# Side-chain swaps in a nanobody against a two-component response regulator

The site on this two-component response regulator poses a problem of mixed chemistry. Leucines and isoleucines lie beside glutamates and aspartates on a largely helical surface, bordered by a loop. A binder has to cover nonpolar side chains without stranding the neighboring charges away from water.

Target sequence: MKILIVDDESLIRELILQIIDELEDMDIETIEACDGVEGLELIKKEKPDIVLLDIMMPKMSGFEICRILQKEPPSWDMKVVMLTAKGQEIDKQTAKELGVKWYITKPFKIDDIIKLLKELTEVH

Starting nanobody sequence: EVQLVESGGGLVQAGGSLRLFCAASGFTSSILLTAWLRQAPGKRREWVAYITRRGRIKYADSVRDRFTISRDNAKNTVSLQMNSLKPEDTAIYFCAALTLEKREDQGPSDIFDHWGQGTQVTVSS

All structures and binding effects here are computed by a model, not measured. Numbering is sequential along each chain and follows no antibody scheme. Target residues are labeled as such, and all others belong to the binder. Each mutant is made from the running best, initially the starting nanobody, and compared with it.

## 1. Tyr50→Val/Leu98→Gly/Arg103→Glu

Tyr50 in CDR2 rests against target Leu11 and Glu14, hydrogen bonding to the latter. In CDR3, Leu98 touches target Leu15, and Arg103 forms a salt bridge with target Asp111. By the model, this mutant is less likely to bind, and it is dropped. No reliable binding orientation emerges. Lost nonpolar bulk or the reversed charge could be responsible, but their effects cannot be separated.

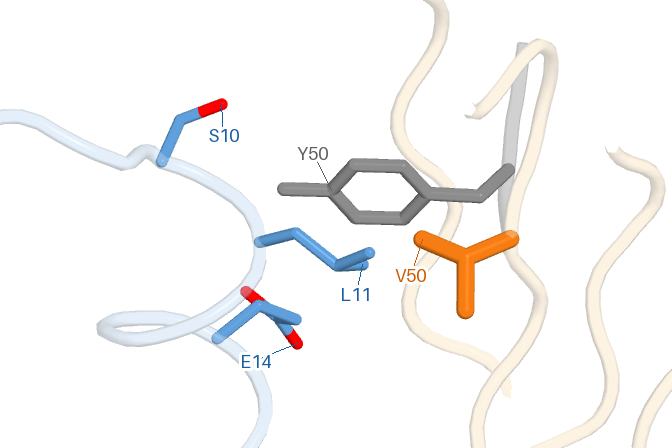
Tyr50→Val, with the old side chain in gray, the new one in orange, and target Ser10, Leu11 and Glu14 in blue. These views use one predicted model apiece and draw its polar contacts as dashes; a bond that most other predictions lack is treated as absent in the text.

## 2. Leu98→Ile

This swap moves the branch point of a side chain lying against target Leu15. The predicted likelihood of binding hardly changes, so Leu98 stays. Isoleucine reaches the same target leucine, which suggests that either shape fits.

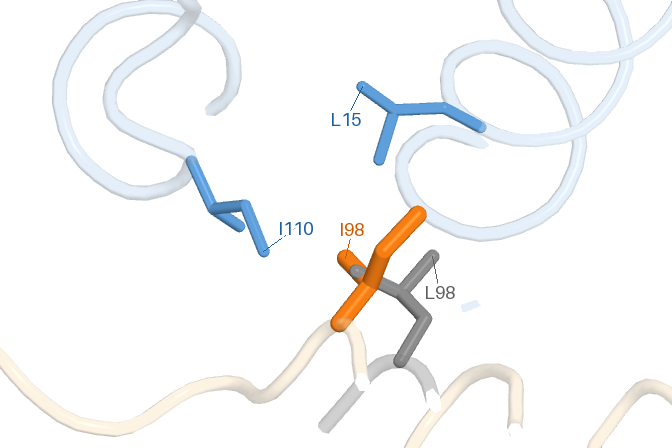
Leu98→Ile beside target Leu15 and Ile110.

## 3. Lys58→Ser

Lys58 in CDR2 sits near another positive charge, target Arg13. The model finds the mutant about as likely to bind, and lysine is retained. Serine only grazes target Ser10, and the binder shifts, bringing Leu33 onto target Leu11 and Leu15 but breaking the hydrogen bond from Tyr50 to target Glu14. These gains and losses may offset each other.

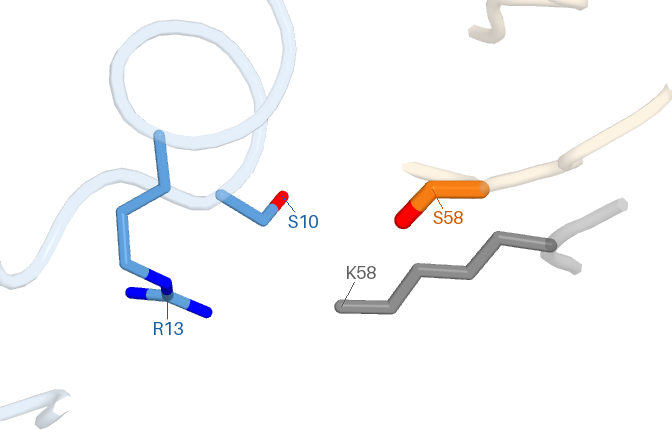
Lys58→Ser near target Ser10 and Arg13.

## 4. Ile111→Phe

Ile111 in CDR3 covers target Leu11 and Leu15. With phenylalanine there, binding is predicted to be about equally likely, and the swap is not adopted. The ring covers the same two leucines, so its extra bulk seems to add little.

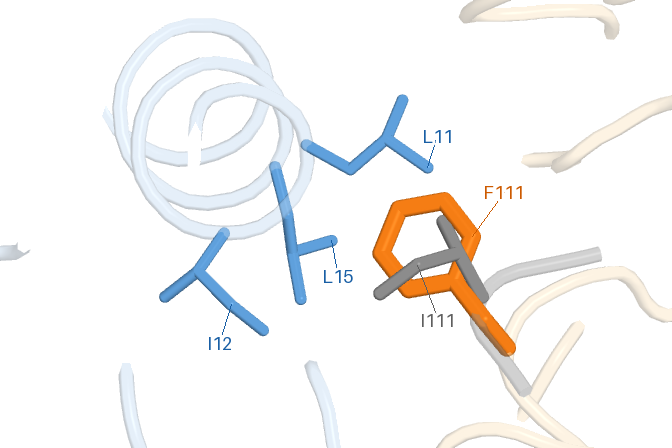
Ile111→Phe with target Leu11, Ile12 and Leu15.

## 5. Arg53→Ser

Arg53 in CDR2 forms a salt bridge with target Glu22. Serine leaves the modelled chance of binding roughly level, and the running best stands. The bridge gives way to a faint contact with target Gln18, while Tyr50 loses its hydrogen bond and Leu100 meets target Ile110. The original charge pair appears dispensable.

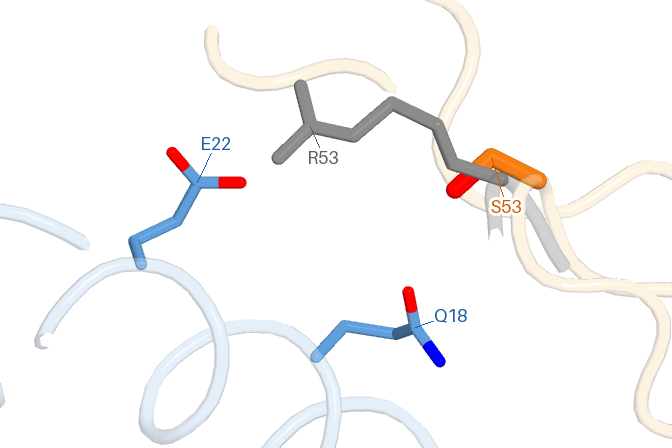
Arg53→Ser near target Gln18 and Glu22.

## 6. Arg53→Lys

Here the same partner of target Glu22 changes shape but keeps its charge. The mutant is about as likely to bind, by the model, and is set aside. Lysine merely brushes target Gln18 and Glu22, again suggesting that a bridge from this position contributes little.

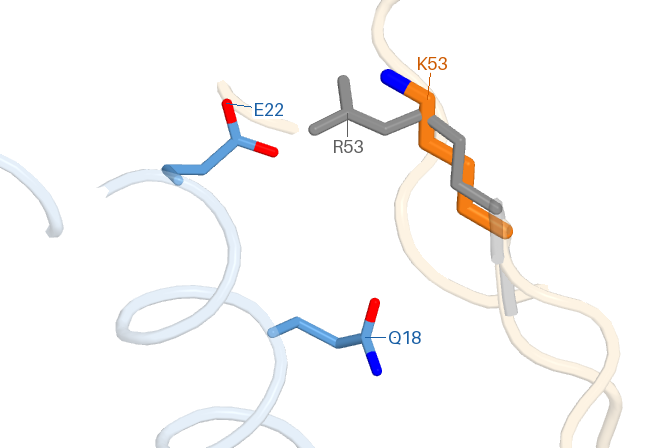
Arg53→Lys near target Gln18 and Glu22.

## 7. Ile111→Arg

Arginine replaces the isoleucine lying over target Leu11 and Leu15. Binding becomes less likely in the model, so Ile111 remains. The mutant cannot be placed on the target with confidence. A plausible cause is the cost of burying a long, charged side chain against leucines.

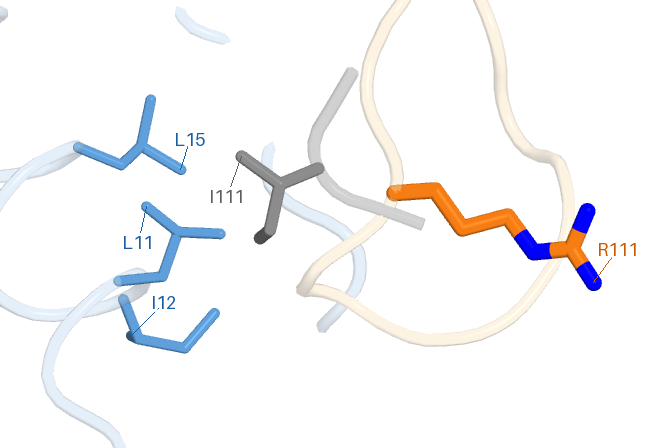
Ile111→Arg with target Leu11, Ile12 and Leu15.

## 8. Arg53→Lys/Thr99→Ser/Ile111→Asn

Arg53 pairs with target Glu22, Thr99 in CDR3 skims target Ile110, and Ile111 covers target Leu11 and Leu15. Together the swaps make little difference to the predicted likelihood of binding, and none is kept. Asn111 contacts target Leu15, Pro107 and Phe108 and hydrogen bonds to the backbone of that phenylalanine, while Leu33 settles onto both target leucines. These contacts may compensate for the lost isoleucine.

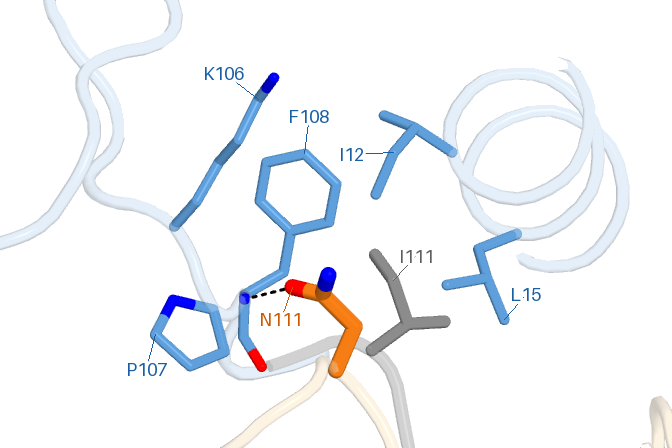
Ile111→Asn near target Leu15, Pro107 and Phe108, with the old binder laid onto the new pose.

## 9. Leu100→Phe

Leu100 in CDR3 leans on target Glu22. The model rates this mutant about as likely to bind as the running best, which is retained. The ring makes only glancing contact with target Glu22 and Ile110, and apparently finds no pocket to fill.

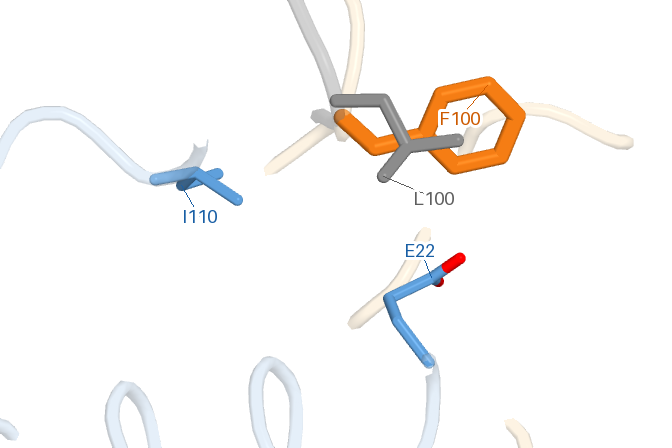
Leu100→Phe near target Glu22 and Ile110.

## 10. Tyr50→Phe/Arg53→Lys/Leu100→Glu

Tyr50 touches target Leu11 and hydrogen bonds to target Glu14, while Arg53 and Leu100 both contact target Glu22. The combination is predicted to be less likely to bind and is discarded. It yields no dependable complex. Since Arg53→Lys alone is neutral, suspicion falls on the missing hydroxyl or the new carboxylate near target Glu22, though neither is tested separately.

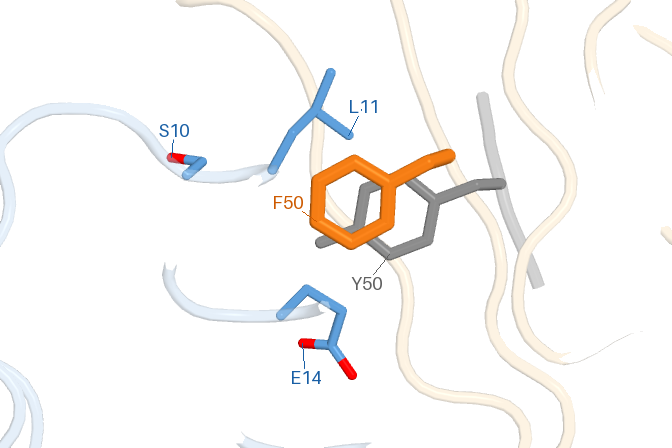
Tyr50→Phe with target Ser10, Leu11 and Glu14.

## 11. Leu32→Arg

Leu32 in CDR1 lies against target Gln18. By the model, the mutant is far more likely to bind, and it becomes the running best. Arg32 keeps that contact and adds a salt bridge to target Glu22, while Arg53 switches from that glutamate to target Asp21. Tyr50 also gains a hydrogen bond to target Ser10. Arginine probably suits this spot because its aliphatic stem preserves packing while its charged tip reaches the acidic end of the helix.

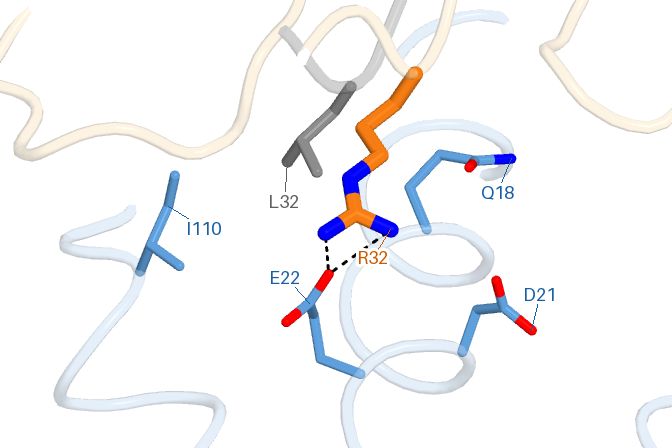
Leu32→Arg with target Gln18, Asp21 and Glu22.

## 12. Asp105→Ile

Asp105 in CDR3 has only a marginal contact with target Pro107. The swap makes binding more likely in the model and is carried forward. Ile105 nestles against target Phe108 and Ile110, and its backbone hydrogen bonds to that of the phenylalanine. Elsewhere, Arg32 takes over the bridge to target Asp21 from Arg53. A nonpolar side chain plausibly lets CDR3 approach the target loop closely enough for the backbones to pair.

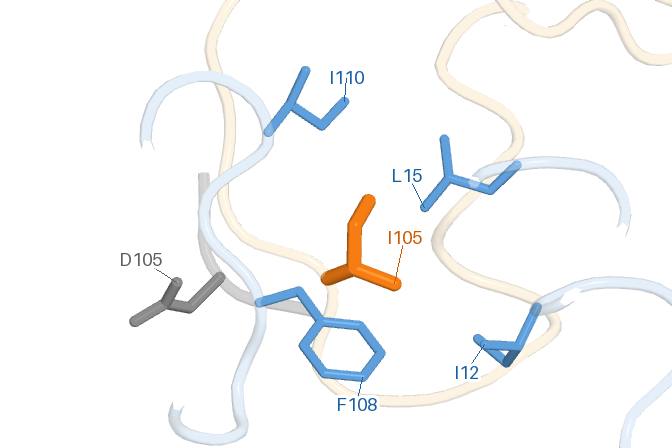
Asp105→Ile near target Phe108 and Ile110, with the old binder laid onto the new pose.

## 13. Arg32→Glu/Arg56→Asn/Thr99→Val

Arg32 hydrogen bonds to target Gln18 and bridges target Asp21 and Glu22. Arg56 in CDR2 pairs with target Glu14 and Glu32, and Thr99 grazes target Ile110. The modelled likelihood of binding falls, and the mutant is rejected. The binder's new glutamate keeps only packing against target Gln18, while Asn56 and Val99 have no lasting partners. Losing salt bridges at both acidic patches is a likely cause, although no single swap can be blamed.

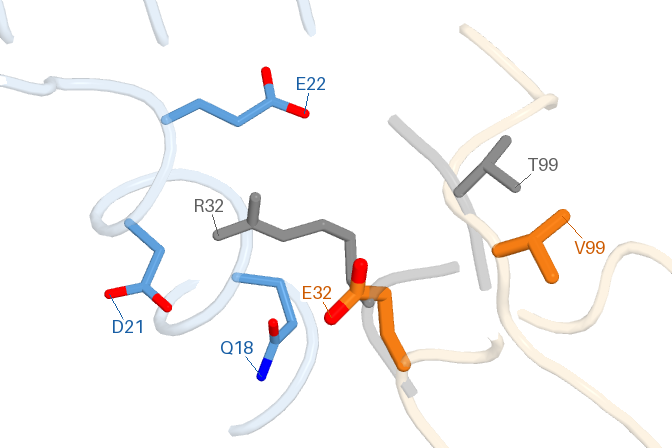
Arg32→Glu/Thr99→Val with target Gln18, Asp21 and Glu22.

## 14. Arg56→Lys

Arg56 bridges target Glu14 on the helix and target Glu32 on a strand. Lysine leaves the design about as likely to bind, by the model, and the running best is unchanged. Both bridges persist, suggesting that either positive group can serve.

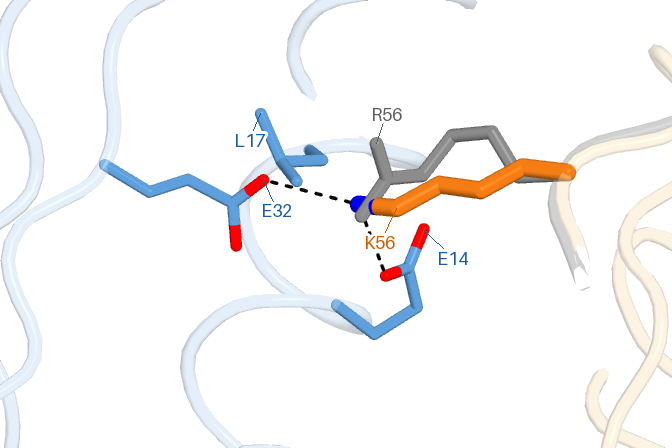
Arg56→Lys with target Glu14, Leu17 and Glu32.

## 15. Arg54→Lys

Arg54 in CDR2 rests on target Asp21 and forms a salt bridge with it. The computed chance of binding holds steady, so arginine stays. Lysine reproduces both interactions, which probably explains the tie.

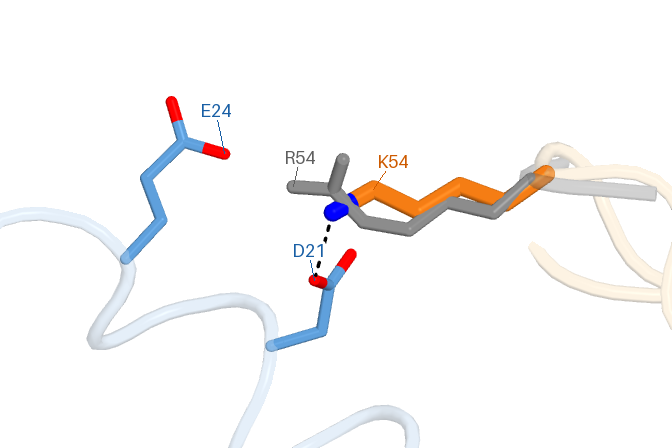
Arg54→Lys near target Asp21 and Glu24.

## 16. Ile105→Tyr

Ile105 contacts target Phe108 and Ile110 and pairs with the loop backbone. The model judges binding about equally likely with tyrosine, and isoleucine is kept. Tyr105 preserves the backbone hydrogen bond and lies against target Leu15 and Ile110, although Arg32 loses its bridge to target Asp21. The position seems to accept either aliphatic or aromatic bulk.

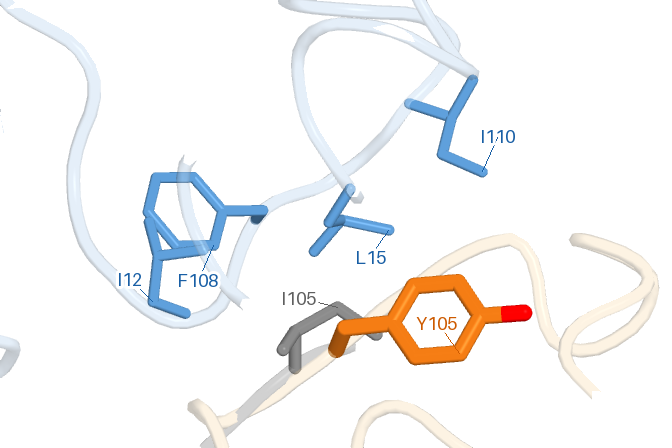
Ile105→Tyr with target Leu15, Phe108 and Ile110.

## 17. Tyr50→Ser/Arg56→Lys/Ser109→Leu

Tyr50 contacts target Leu11 and Glu14, Arg56 bridges target Glu14 and Glu32, and Ser109 in CDR3 has no stable partner. This mutant is more likely to bind, by the model, and all three swaps enter the running best.

The new side chains themselves explain little: Ser50 makes no persistent contact, Lys56 brushes target Glu32, and Leu109 skims target Leu11. However, Lys58 now forms salt bridges with target Glu14 and Glu32. Removing the tyrosine ring may give it room, but the gain belongs to the combination.

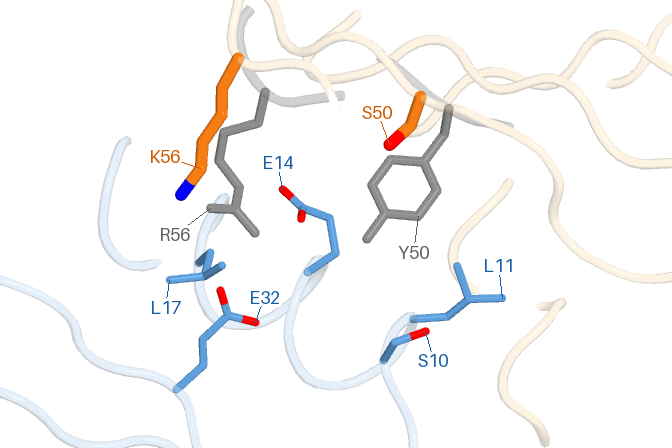
Tyr50→Ser/Arg56→Lys with target Leu11, Glu14 and Glu32.

## 18. Arg32→Lys/Leu98→Phe/Arg103→Thr

Arg32 bridges target Asp21 and Glu22, and Leu98 touches target Leu15 and Gln18. Arg103 lies against target Ile110 and shares a backbone hydrogen bond with it. Binding is predicted to be far less likely, and the swaps are not kept.

Lys32 bridges only target Glu22, Phe98 retains the leucine's partners, and Thr103 keeps the backbone bond without the packing. Lys102 also loses its salt bridge to target Asp111. Reduced charge pairing in two places may contribute, but the share of each swap is unknown.

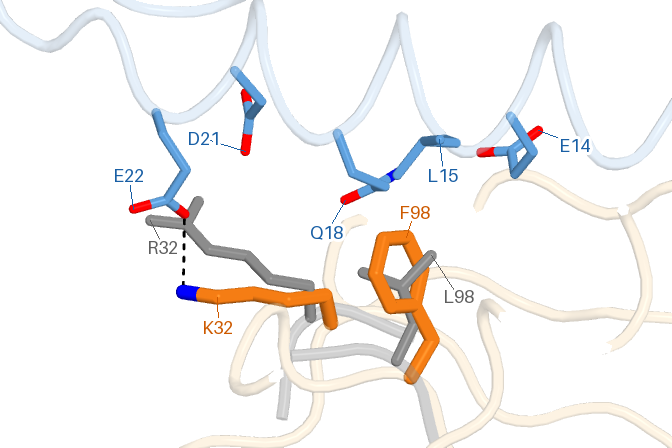
Arg32→Lys/Leu98→Phe with target Leu15, Gln18, Asp21 and Glu22.

## The best design and what the target favors

Mutant 17 is the overall best. It carries Leu32→Arg/Tyr50→Ser/Arg56→Lys/Asp105→Ile/Ser109→Leu, has a confidently predicted interface, and is far more likely to bind than the starting nanobody, by the model.

Final sequence: EVQLVESGGGLVQAGGSLRLFCAASGFTSSIRLTAWLRQAPGKRREWVASITRRGKIKYADSVRDRFTISRDNAKNTVSLQMNSLKPEDTAIYFCAALTLEKREIQGPLDIFDHWGQGTQVTVSS

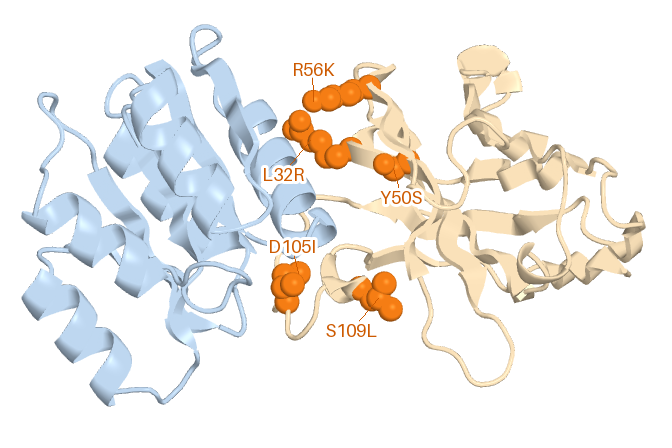
The whole final complex, with the target in pale blue, the binder in pale orange and the side chains that differ from the start as orange spheres.

The predictions favor positive side chains facing the target's acids. The clearest case is arginine at position 32, which reaches target Asp21 and Glu22, supported by arginine or lysine at 54. Target Glu14 and Glu32 take a positive partner from position 56 or 58, and target Asp111 pairs with Lys102. Position 53 is permissive, and Tyr50 can be replaced in at least one combination.

Between these charges, the predictions favor nonpolar cover of target Leu11 and Leu15, supplied by framework Trp47 together with Leu98, Pro108, Ile111 and Phe112. Along the target loop, they prefer isoleucine or tyrosine to aspartate at position 105, with backbone hydrogen bonds from 105 and 103 to target Phe108 and Ile110, respectively.

Larger aromatic side chains at 100, 105 or 111 bring no predicted gain. The model disfavors arginine at 111 and, on the less direct evidence of combined swaps, designs that strip away several salt bridges or set new carboxylates against the target's acidic patches.